Substitutions in a nanobody against a Sphingomonas DUF4170 protein

The target, a DUF4170 domain-containing protein from Sphingomonas, or possibly one domain of it: MSKMHLVFGGRVSDPQTLDFVDLKEVDLVGLFPDYESAEKAWRAAAQRTVDDAEMKYVVVPLHRLLEPELK

The starting binder, a 123-residue nanobody: QVQLQESGGGLVQAGGSLRLSCTASGRTDNVILAGWFRQAPGKDREFVAAIIIRTGTSDNAGSVKGRFTISRDNAKNTVYLQMNSLKPEDTAVYYCAALSLTRYSADGLKSYWGQGTQVTVSS

Structure prediction before any mutation:
């Protein structure tokens, strides 16, 4: 678990596609040095928004930047 | 569409410094993160540093902490990598990368890469 991770989230209109309603209002939670710390931040953000079913948070490993785009 | 152009690479003696620049053009308004990766001959491309564009939050790979600093100038759509106390092991092609939010991919993300700039550190 030594790879840098980004945690971010926001309001979605379709949670199956991560279709954020307003890209400018996306919550950029932070950068985390390993998956464990990223997961804790993700869980805290999800818990803070548990009463808002349209809010969704994700963890992205930065090696994702090396993967081809999927559509 | 985002285009990235790196500059600032070159030849430097061990212990020296270089500053890399990466300027973005095109549809940059949804870029949320930019960073640097590097690739030495015969090795895999590895993470060096990243910065969240909106907030300025940044971090570096452990192998370069204390020596490299990533920063940004949003007015110029540019990120920088200040590389100090350079070692021969830092010799690599350095690539700028950007991550944008998009509605055109299954995971909502699209990455963009520059063509790379060579950094060579001699002993």
């Amino acid at each position: 678990m030594s790879k840098m991770h980004l945690v971010f989230g926001g309001r979605v209109s379709d949670p199956q596609t991560l279709d954020f309603v307003d890209l400018k209002e996306v919550d950029l939670v932070g950068l985390f040095p390993d998956y464990e710390s990223a997961e804790k931040a993700w869980r805290a953000a999800a818990q803070r928004t548990v009463d808002d079913a349209e809010m969704k948070y994700v963890v992205v490993p930065l090696h994702r930047l090396l993967e081809p785009e999927l559509k | 569409q985002v285009q990235l152009q790196e500059s600032g690479g070159g030849l430097v003696q061990a212990g020296g410094s270089l500053r890399l620049s990466c300027t973005a053009s095109g549809r940059t308004d949804n870029v949320i993160l930019a960073g640097w990766f590097r690739q030495a001959p015969g090795k895999d491309r590895e993470f060096v540093a990243a910065i969240i564009i909106r907030t300025g939050t940044s971090d570096n790979a452990g192998s370069v902490k204390g020596r490299f600093t990533i920063s940004r100038d949003n007015a110029k759509n540019t990120v920088y990598l200040q590389m100090n106390s350079l070692k021969p092991e830092d010799t690599a092609v350095y690539y700028c990368a950007a991550l944008s939010l998009t509605r055109y991919s299954a995971d909502g993300l699209k990455s963009y890469w520059g063509q790379g700039t060579q950094v060579t550190v001699s002993s």

The site is largely hydrophobic. The target's strands supply Leu6, Phe8, Leu28, Gly30, Leu31 and Val60, its helical residues include Leu62, Arg64, Leu65 and Leu66, and its loops add Asp19 and Glu69. Numbering is sequential along each chain, not an antibody scheme.

Every structure and binding outcome here is computed, not measured. Each round makes substitutions in the parent, the best nanobody so far.

Would you expect Ile52→Thr, Leu99→Val and Lys110→Tyr to loosen the nanobody's hold? Ile52 in CDR2 rests on target Leu6, Leu28, Gly30 and Leu31. In CDR3, Leu99 touches target Leu65 and Lys110 pairs with target Glu69. Yes, the predicted hold loosens drastically, and no reliable pose emerges. Shrinking hydrophobic side chains and removing a salt bridge could each contribute.

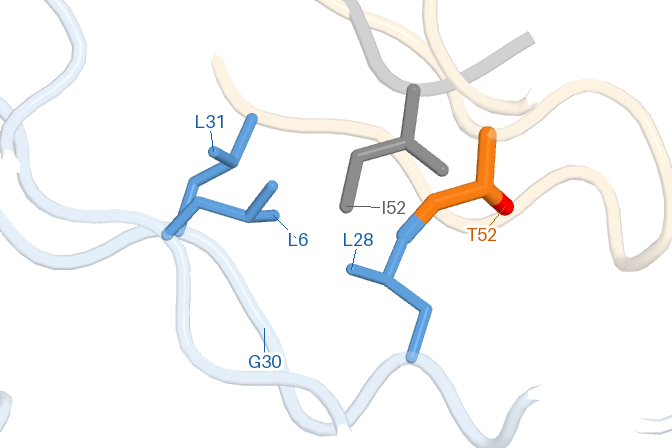
Ile52→Thr beside Leu6, Leu28, Gly30 and Leu31, with the old side chain gray, the new one orange and target residues blue. Each close-up shows one of several predicted models, with close polar atoms joined by dashes; the text goes by what most predictions agree on, which may be fewer bonds.

What verdict describes the effect of Asp107→Glu with Ser111→Asn in CDR3? Asp107 forms a salt bridge with target Arg64, and Ser111 lies against target Leu65. Decline, in the prediction. Asn111 hydrogen-bonds to Leu65's backbone, but Glu107 loses the bridge, suggesting that reach matters as well as charge.

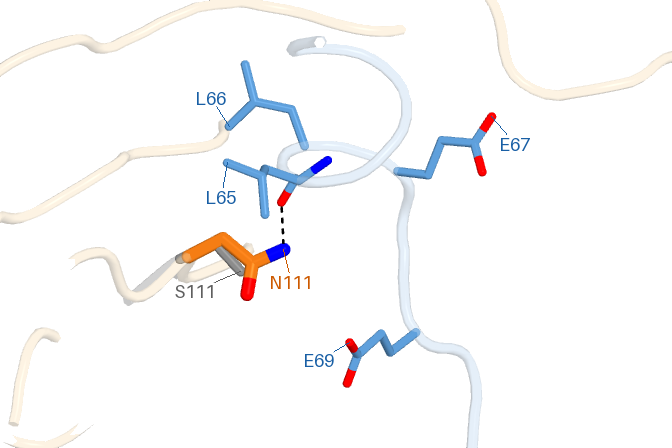
Ser111→Asn near target Leu65, Leu66, Glu67 and Glu69.

Up, down or flat: where do Asp59→Gly, Tyr104→Gly and Ser105→Thr take binding? Asp59 in CDR2 touches target Met4, while the two CDR3 residues have no lasting contact. Up, as modelled, and this becomes the parent. The new residues hardly touch the target. Removing a charge beside a methionine may help, but no substitution can be credited alone.

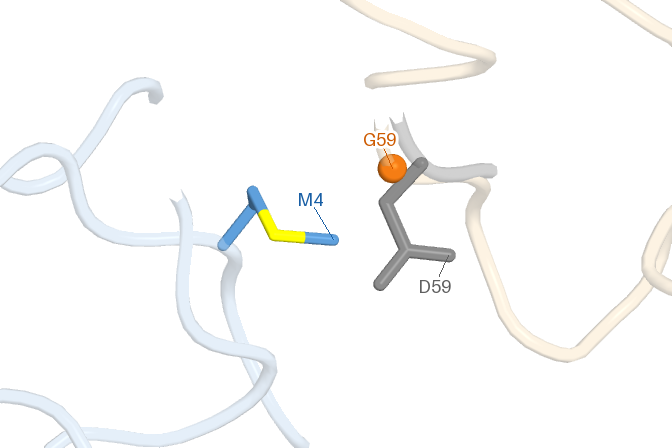
Asp59→Gly beside target Met4.

Do Ile32→Leu, Ile52→Phe and Ser111→Asp leave binding better or worse? Ile32 in CDR1 touches target Leu28, Ile52 covers the strands, and Ser111 meets target Leu65. Much worse, by prediction. All keep their partners and Leu32 adds target Phe8, but the pose shifts and Arg103 loses its hydrogen bond to target Phe20. The larger ring at 52 may be displacing the nanobody.

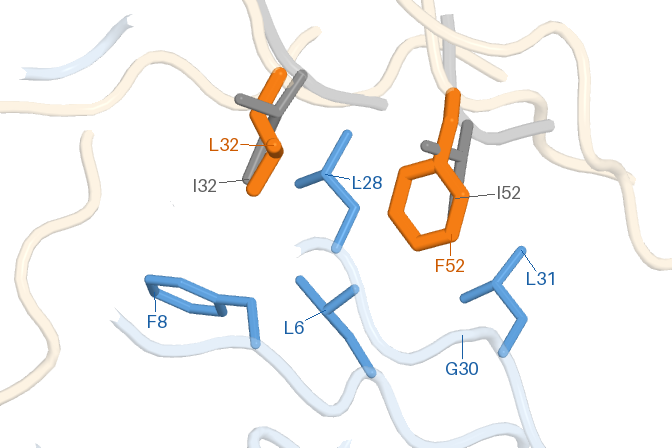
Ile52→Phe and Ile32→Leu with target Leu6, Phe8, Leu28, Gly30 and Leu31.

Do Ala50→Tyr and Gly104→Asp make the binder less effective? Ala50 in CDR2 grazes target Leu31 and Leu62, and Gly104 grazes target Asp19. Yes, far less effective in the model. Tyr50 settles on Leu31, while Asp104 finds no stable partner. The pose moves, parting the nanobody's Leu33 from target Leu6 and its Phe47 from Leu62, so tyrosine may be too large here.

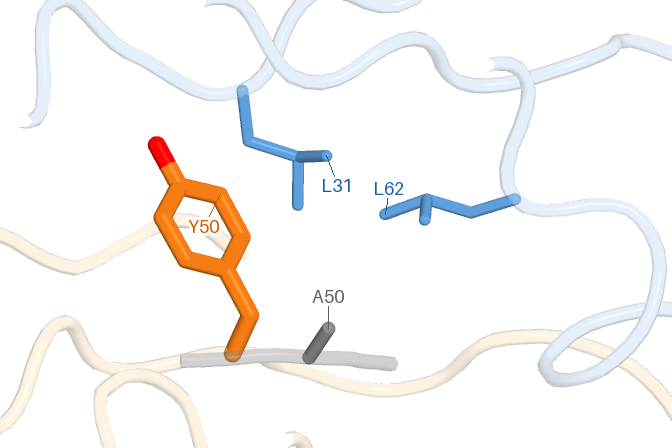
Ala50→Tyr beside target Leu31 and Leu62.

Should Leu33→Thr and Arg103→Gly weaken the grip? Leu33 in CDR1 contacts target Leu6 and Leu62, and Arg103 in CDR3 hydrogen-bonds to target Phe20's backbone. Yes, the predicted grip weakens. Both smaller residues only skim the target, and Asp107's salt bridge disappears. Lost packing and lost polar bonds are both plausible causes.

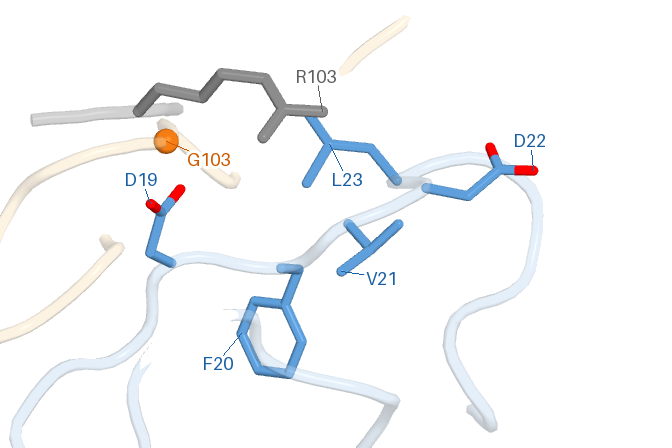
Arg103→Gly beside the target stretch from Asp19 to Leu23.

What follows from Gly59→Asp, Arg103→Lys and Ala106→Ser? Gly59 brushes target Met4 and Leu31, Arg103 bonds to target Phe20, and Ala106 in CDR3 brushes target Leu18. Decline, as computed. Lys103 keeps the bond, Ser106 stays peripheral and Asp59 touches Met4 again. Framework Phe37 and Trp113 lose packing against target Leu65, and Asp107 loses its bridge, so part of the cost may arise away from the substitutions.

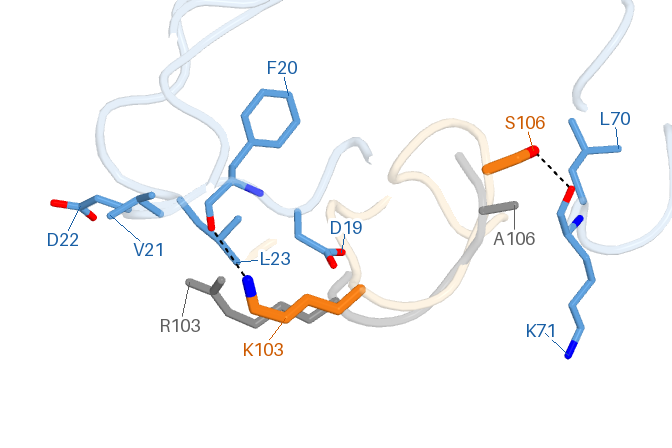
Arg103→Lys and Ala106→Ser with target Asp19 to Leu23, Leu70 and Lys71.

Is binding up, down or flat with Leu101→Ile and Thr102→Val in CDR3? Leu101 nestles among target Phe8, Phe20, Leu23 and Val26, while Thr102 has no regular partner. Up, in the prediction, so both are carried forward. Ile101 keeps those neighbors, Val102 stays clear of the target, and the nanobody's Ile32 gains Phe8. A subtly better fit in this hydrophobic cluster is one possible reason.

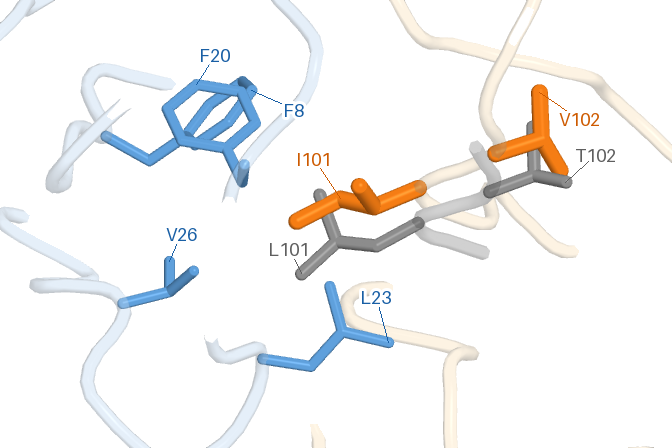
Leu101→Ile and Thr102→Val with target Phe8, Phe20, Leu23 and Val26.

Is Leu99→Tyr better or worse than the parent? Leu99 leans on target Leu65. Predicted binding is far worse. Tyrosine still reaches Leu65, but the nanobody's Ile32, Leu33 and Phe37 lose target Phe8, Leu6 and Leu65, respectively. The ring seems to disrupt the packing around it.

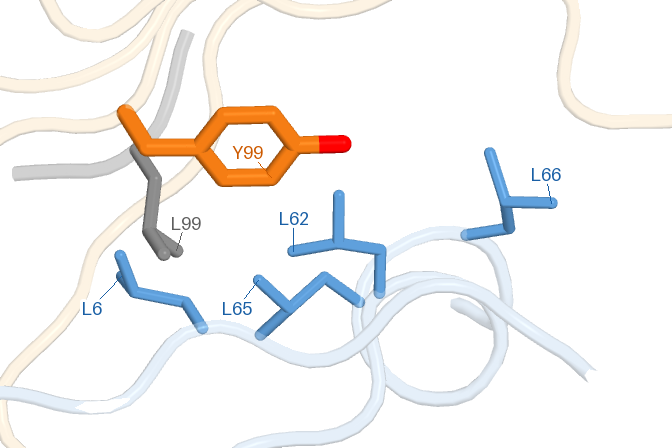
Leu99→Tyr among target Leu6, Leu62, Leu65 and Leu66.

Does Leu99→Trp, at the same contact with target Leu65, make the binder less effective? Yes, much less, as modelled. Tryptophan keeps that contact, yet the same neighboring ones vanish. This points to size rather than tyrosine's hydroxyl as the difficulty.

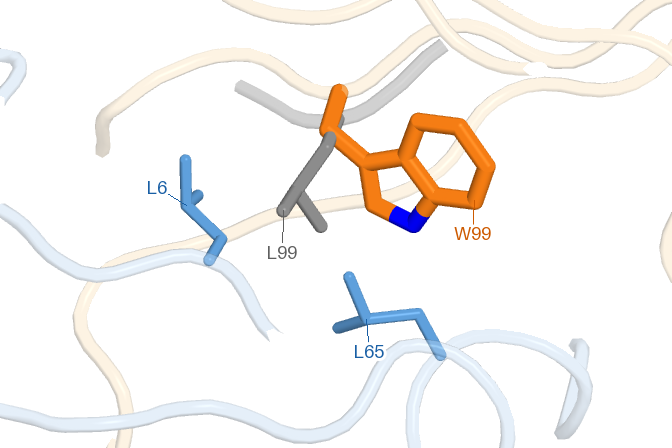
Leu99→Trp beside target Leu6 and Leu65.

Would Arg54→Val, Ser58→Tyr and Leu109→Trp loosen the hold? In CDR2, Arg54 touches target Leu28 and bonds to target Val26's backbone, while Ser58 grazes target Leu31. Leu109 in CDR3 sits on target Phe8 and Val60. Yes, the predicted hold loosens greatly. Val54 gives up the hydrogen bond, and Tyr58 adds little. Trp109 also reaches target Leu65, but the salt bridges from Asp107 and Lys110 break, perhaps because its bulk moves the loop.

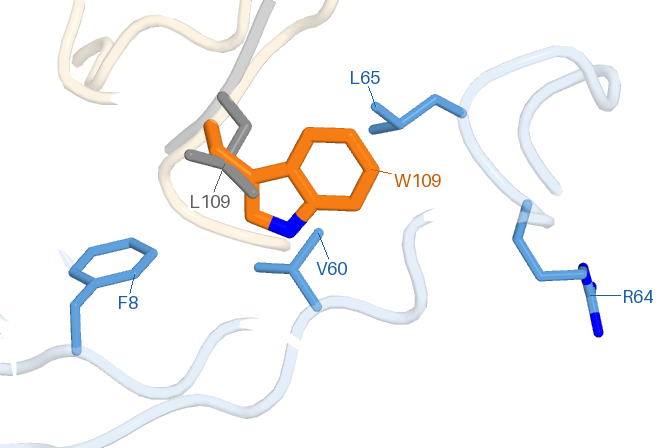
Leu109→Trp with target Phe8, Val60, Arg64 and Leu65.

Which word sums up Leu109→Asp? Leu109 covers target Phe8 and Val60, and makes a backbone hydrogen bond with target Arg64. Decline, and a steep one in the model. Aspartate forms a salt bridge with Arg64 but abandons the hydrophobic pair, and Lys110's bridge goes too. A new charge pair apparently cannot replace leucine's packing.

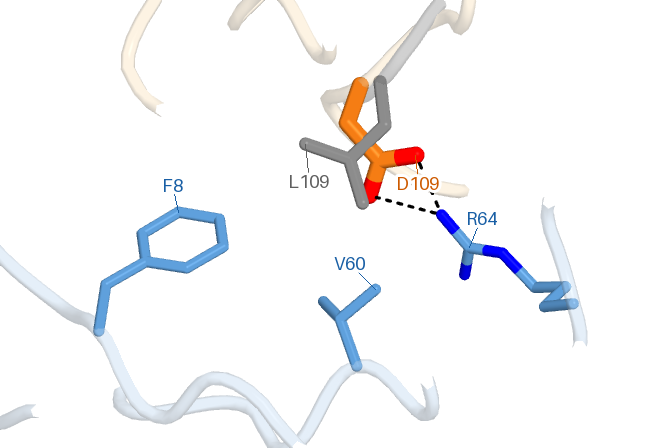
Leu109→Asp with target Phe8, Val60 and Arg64.

Does Leu99→Arg, replacing the leucine against target Leu65, send binding up, down or nowhere? Sharply down, by prediction. Arginine hydrogen-bonds to the backbone of target Arg64 and Leu65, but Ile32, Leu33 and Phe37 lose the same contacts as with the aromatics. Oversized side chains seem to fit poorly here, whatever their chemistry.

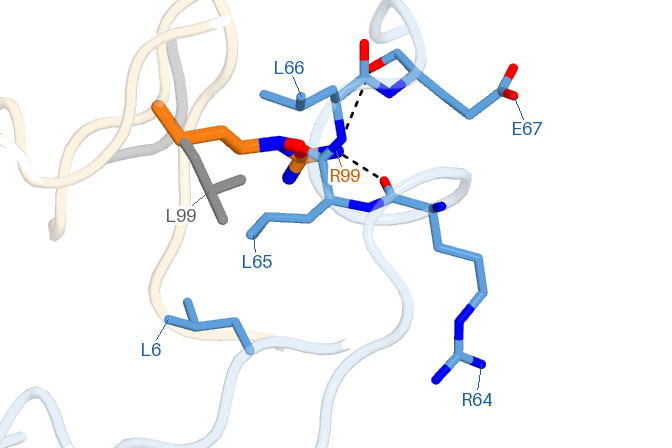
Leu99→Arg with target Leu6 and Arg64 to Glu67.

Do things get better or worse with Arg54→Val, Thr55→Met and Gly59→Ile in CDR2? Arg54 bonds to target Val26, Thr55 skims target Leu28, and Gly59 skims target Met4 and Leu31. Computed binding is far worse. Ile59 now presses on both, and Met55 remains marginal. The Val26 bond goes and Ile52 loses Leu28 and target Gly30, suggesting that CDR2 sits less snugly.

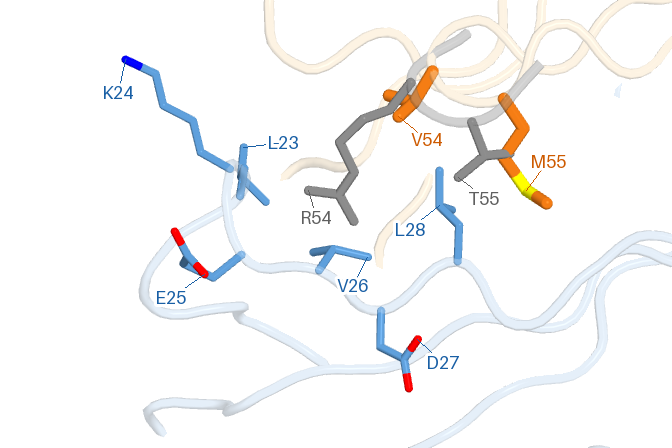
Arg54→Val and Thr55→Met beside target Leu23 to Leu28.

Is the binder less effective with Leu33→Tyr and Ala98→Leu? Leu33 spans target Leu6 and Leu62, while Ala98 in CDR3 just reaches target Leu65. Yes, far less, in the prediction. Tyr33 trades Leu6 for target Leu31, and Leu98 makes no consistent contact. Asp107 and Leu109 both lose their bonds to target Arg64, so the added bulk may unsettle CDR3.

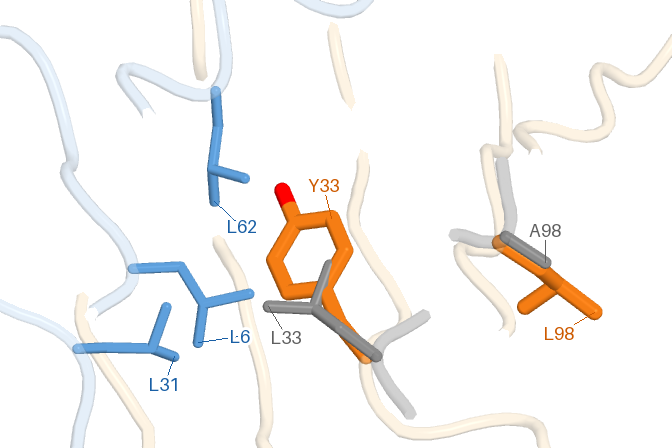
Leu33→Tyr and Ala98→Leu with target Leu6, Leu31 and Leu62.

Would you expect Ile52→Arg to loosen the hold? Isoleucine lies across target Leu6, Leu28, Gly30 and Leu31. Yes, the modelled hold loosens severely, leaving no dependable pose. This lone substitution suggests that the leucine-rich patch cannot accommodate a long, charged side chain.

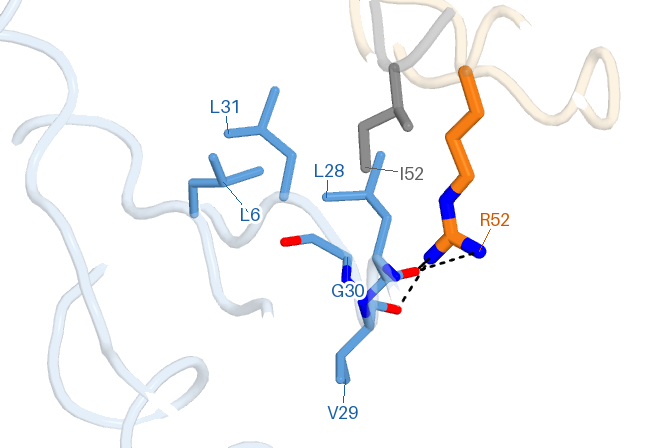
Ile52→Arg with target Leu6 and Leu28 to Leu31.

What is the verdict on Ala97→Pro? Ala97, at the base of CDR3, makes only glancing contact with target Leu65. Improvement, as predicted, and this is the new parent. Proline packs against Leu65, which the nanobody's Leu33 now reaches too. The small ring probably fills spare space, and may also stiffen the loop.

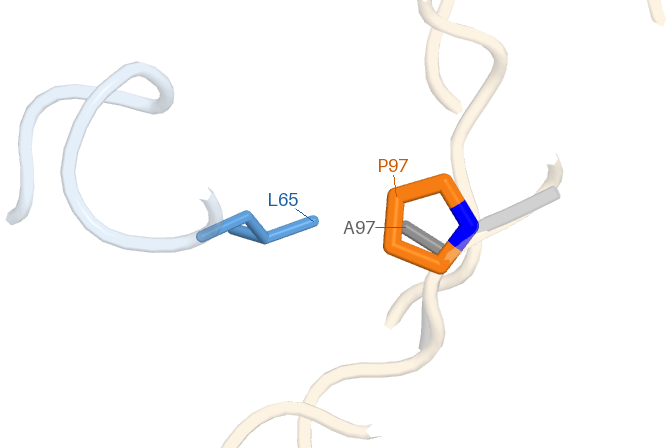
Ala97→Pro beside target Leu65.

Up, down or flat for Ile52→Trp, Thr55→Gly and Thr105→Ser? Ile52 covers its strand patch, Thr55 has no persistent contact, and Thr105 now touches target Glu69. Far down, in the model. The replacements keep the same partners, though Ile101 loses target Phe8 and Arg103 loses packing on target Asp19. The contacts do not fully explain so large a drop.

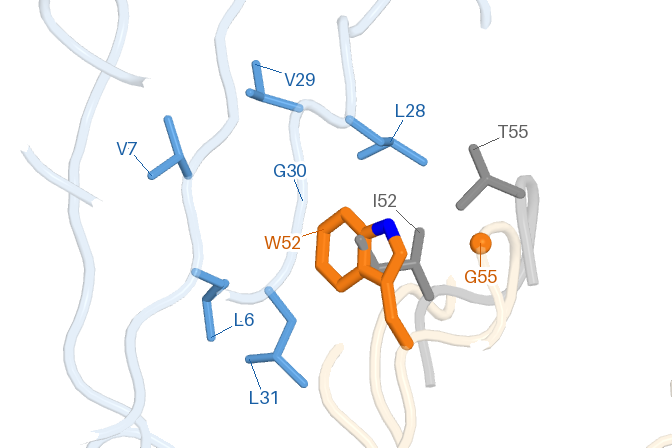
Ile52→Trp and Thr55→Gly with target Leu6, Val7 and Leu28 to Leu31.

Do Ile52→Leu, Gly59→Asp and Lys110→Thr leave binding better or worse? Ile52 lies on the strands, Gly59 brushes target Met4 and Leu31, and Lys110 pairs with target Glu69. Much worse, as computed. Leu52 loses target Leu6 and Leu28, Asp59 returns to Met4, and Thr110 lets go of Glu69. Isoleucine's particular shape may matter, though the lost salt bridge could matter as much.

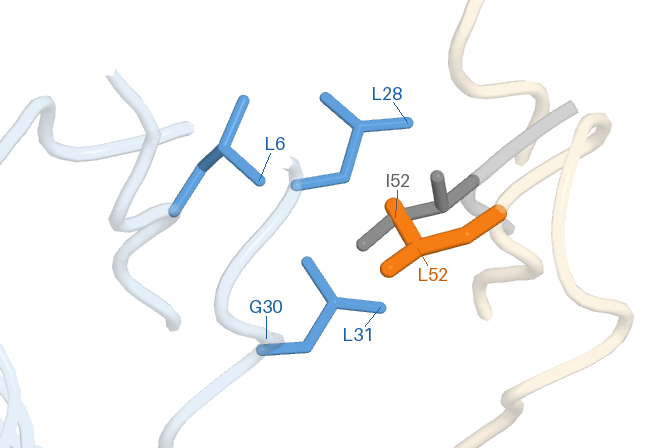
Ile52→Leu with target Leu6, Leu28, Gly30 and Leu31.

The best design overall carries Asp59→Gly, Ala97→Pro, Leu101→Ile, Thr102→Val, Tyr104→Gly and Ser105→Thr. It is predicted to bind far better than the start, with a confidently modelled interface.

Its sequence: QVQLQESGGGLVQAGGSLRLSCTASGRTDNVILAGWFRQAPGKDREFVAAIIIRTGTSGNAGSVKGRFTISRDNAKNTVYLQMNSLKPEDTAVYYCPALSIVRGTADGLKSYWGQGTQVTVSS

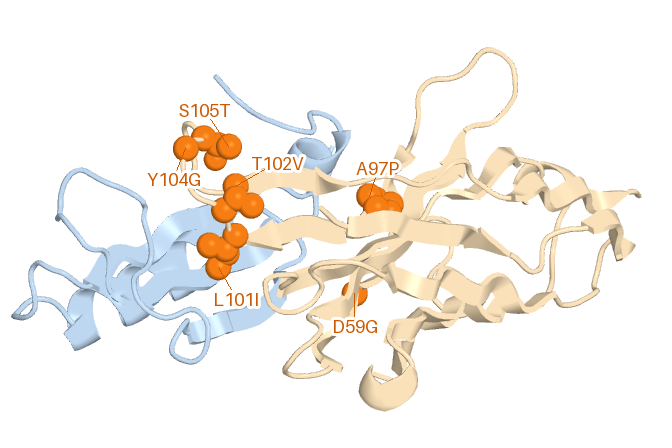
The final complex, with the target pale blue, the binder pale orange and side chains that differ from the start as orange spheres.

The predictions favor closely fitted aliphatic side chains over this target's hydrophobic face. That means Ile32, Leu33 and Ile52 on the strand leucines, Ile101 among target Phe8, Phe20, Leu23 and Val26, and Leu109 over target Phe8 and Val60. Pro97 and Leu99 join framework Phe37 and Trp113 around target Leu65.

Around that core, the favored design keeps Arg54 bonded to the target's backbone, and Arg103, Asp107 and Lys110 paired with target Asp19, Arg64 and Glu69. It also has glycine at 59, although these preferences come only from combined substitutions.

The clearest things to avoid, by prediction, are large side chains at 99, arginine at 52 and aspartate at 109. Aromatics at 33, 50, 52 and 109 also fare poorly, though always alongside other changes. Here a new hydrogen bond or salt bridge is not predicted to repay the loss of hydrophobic packing.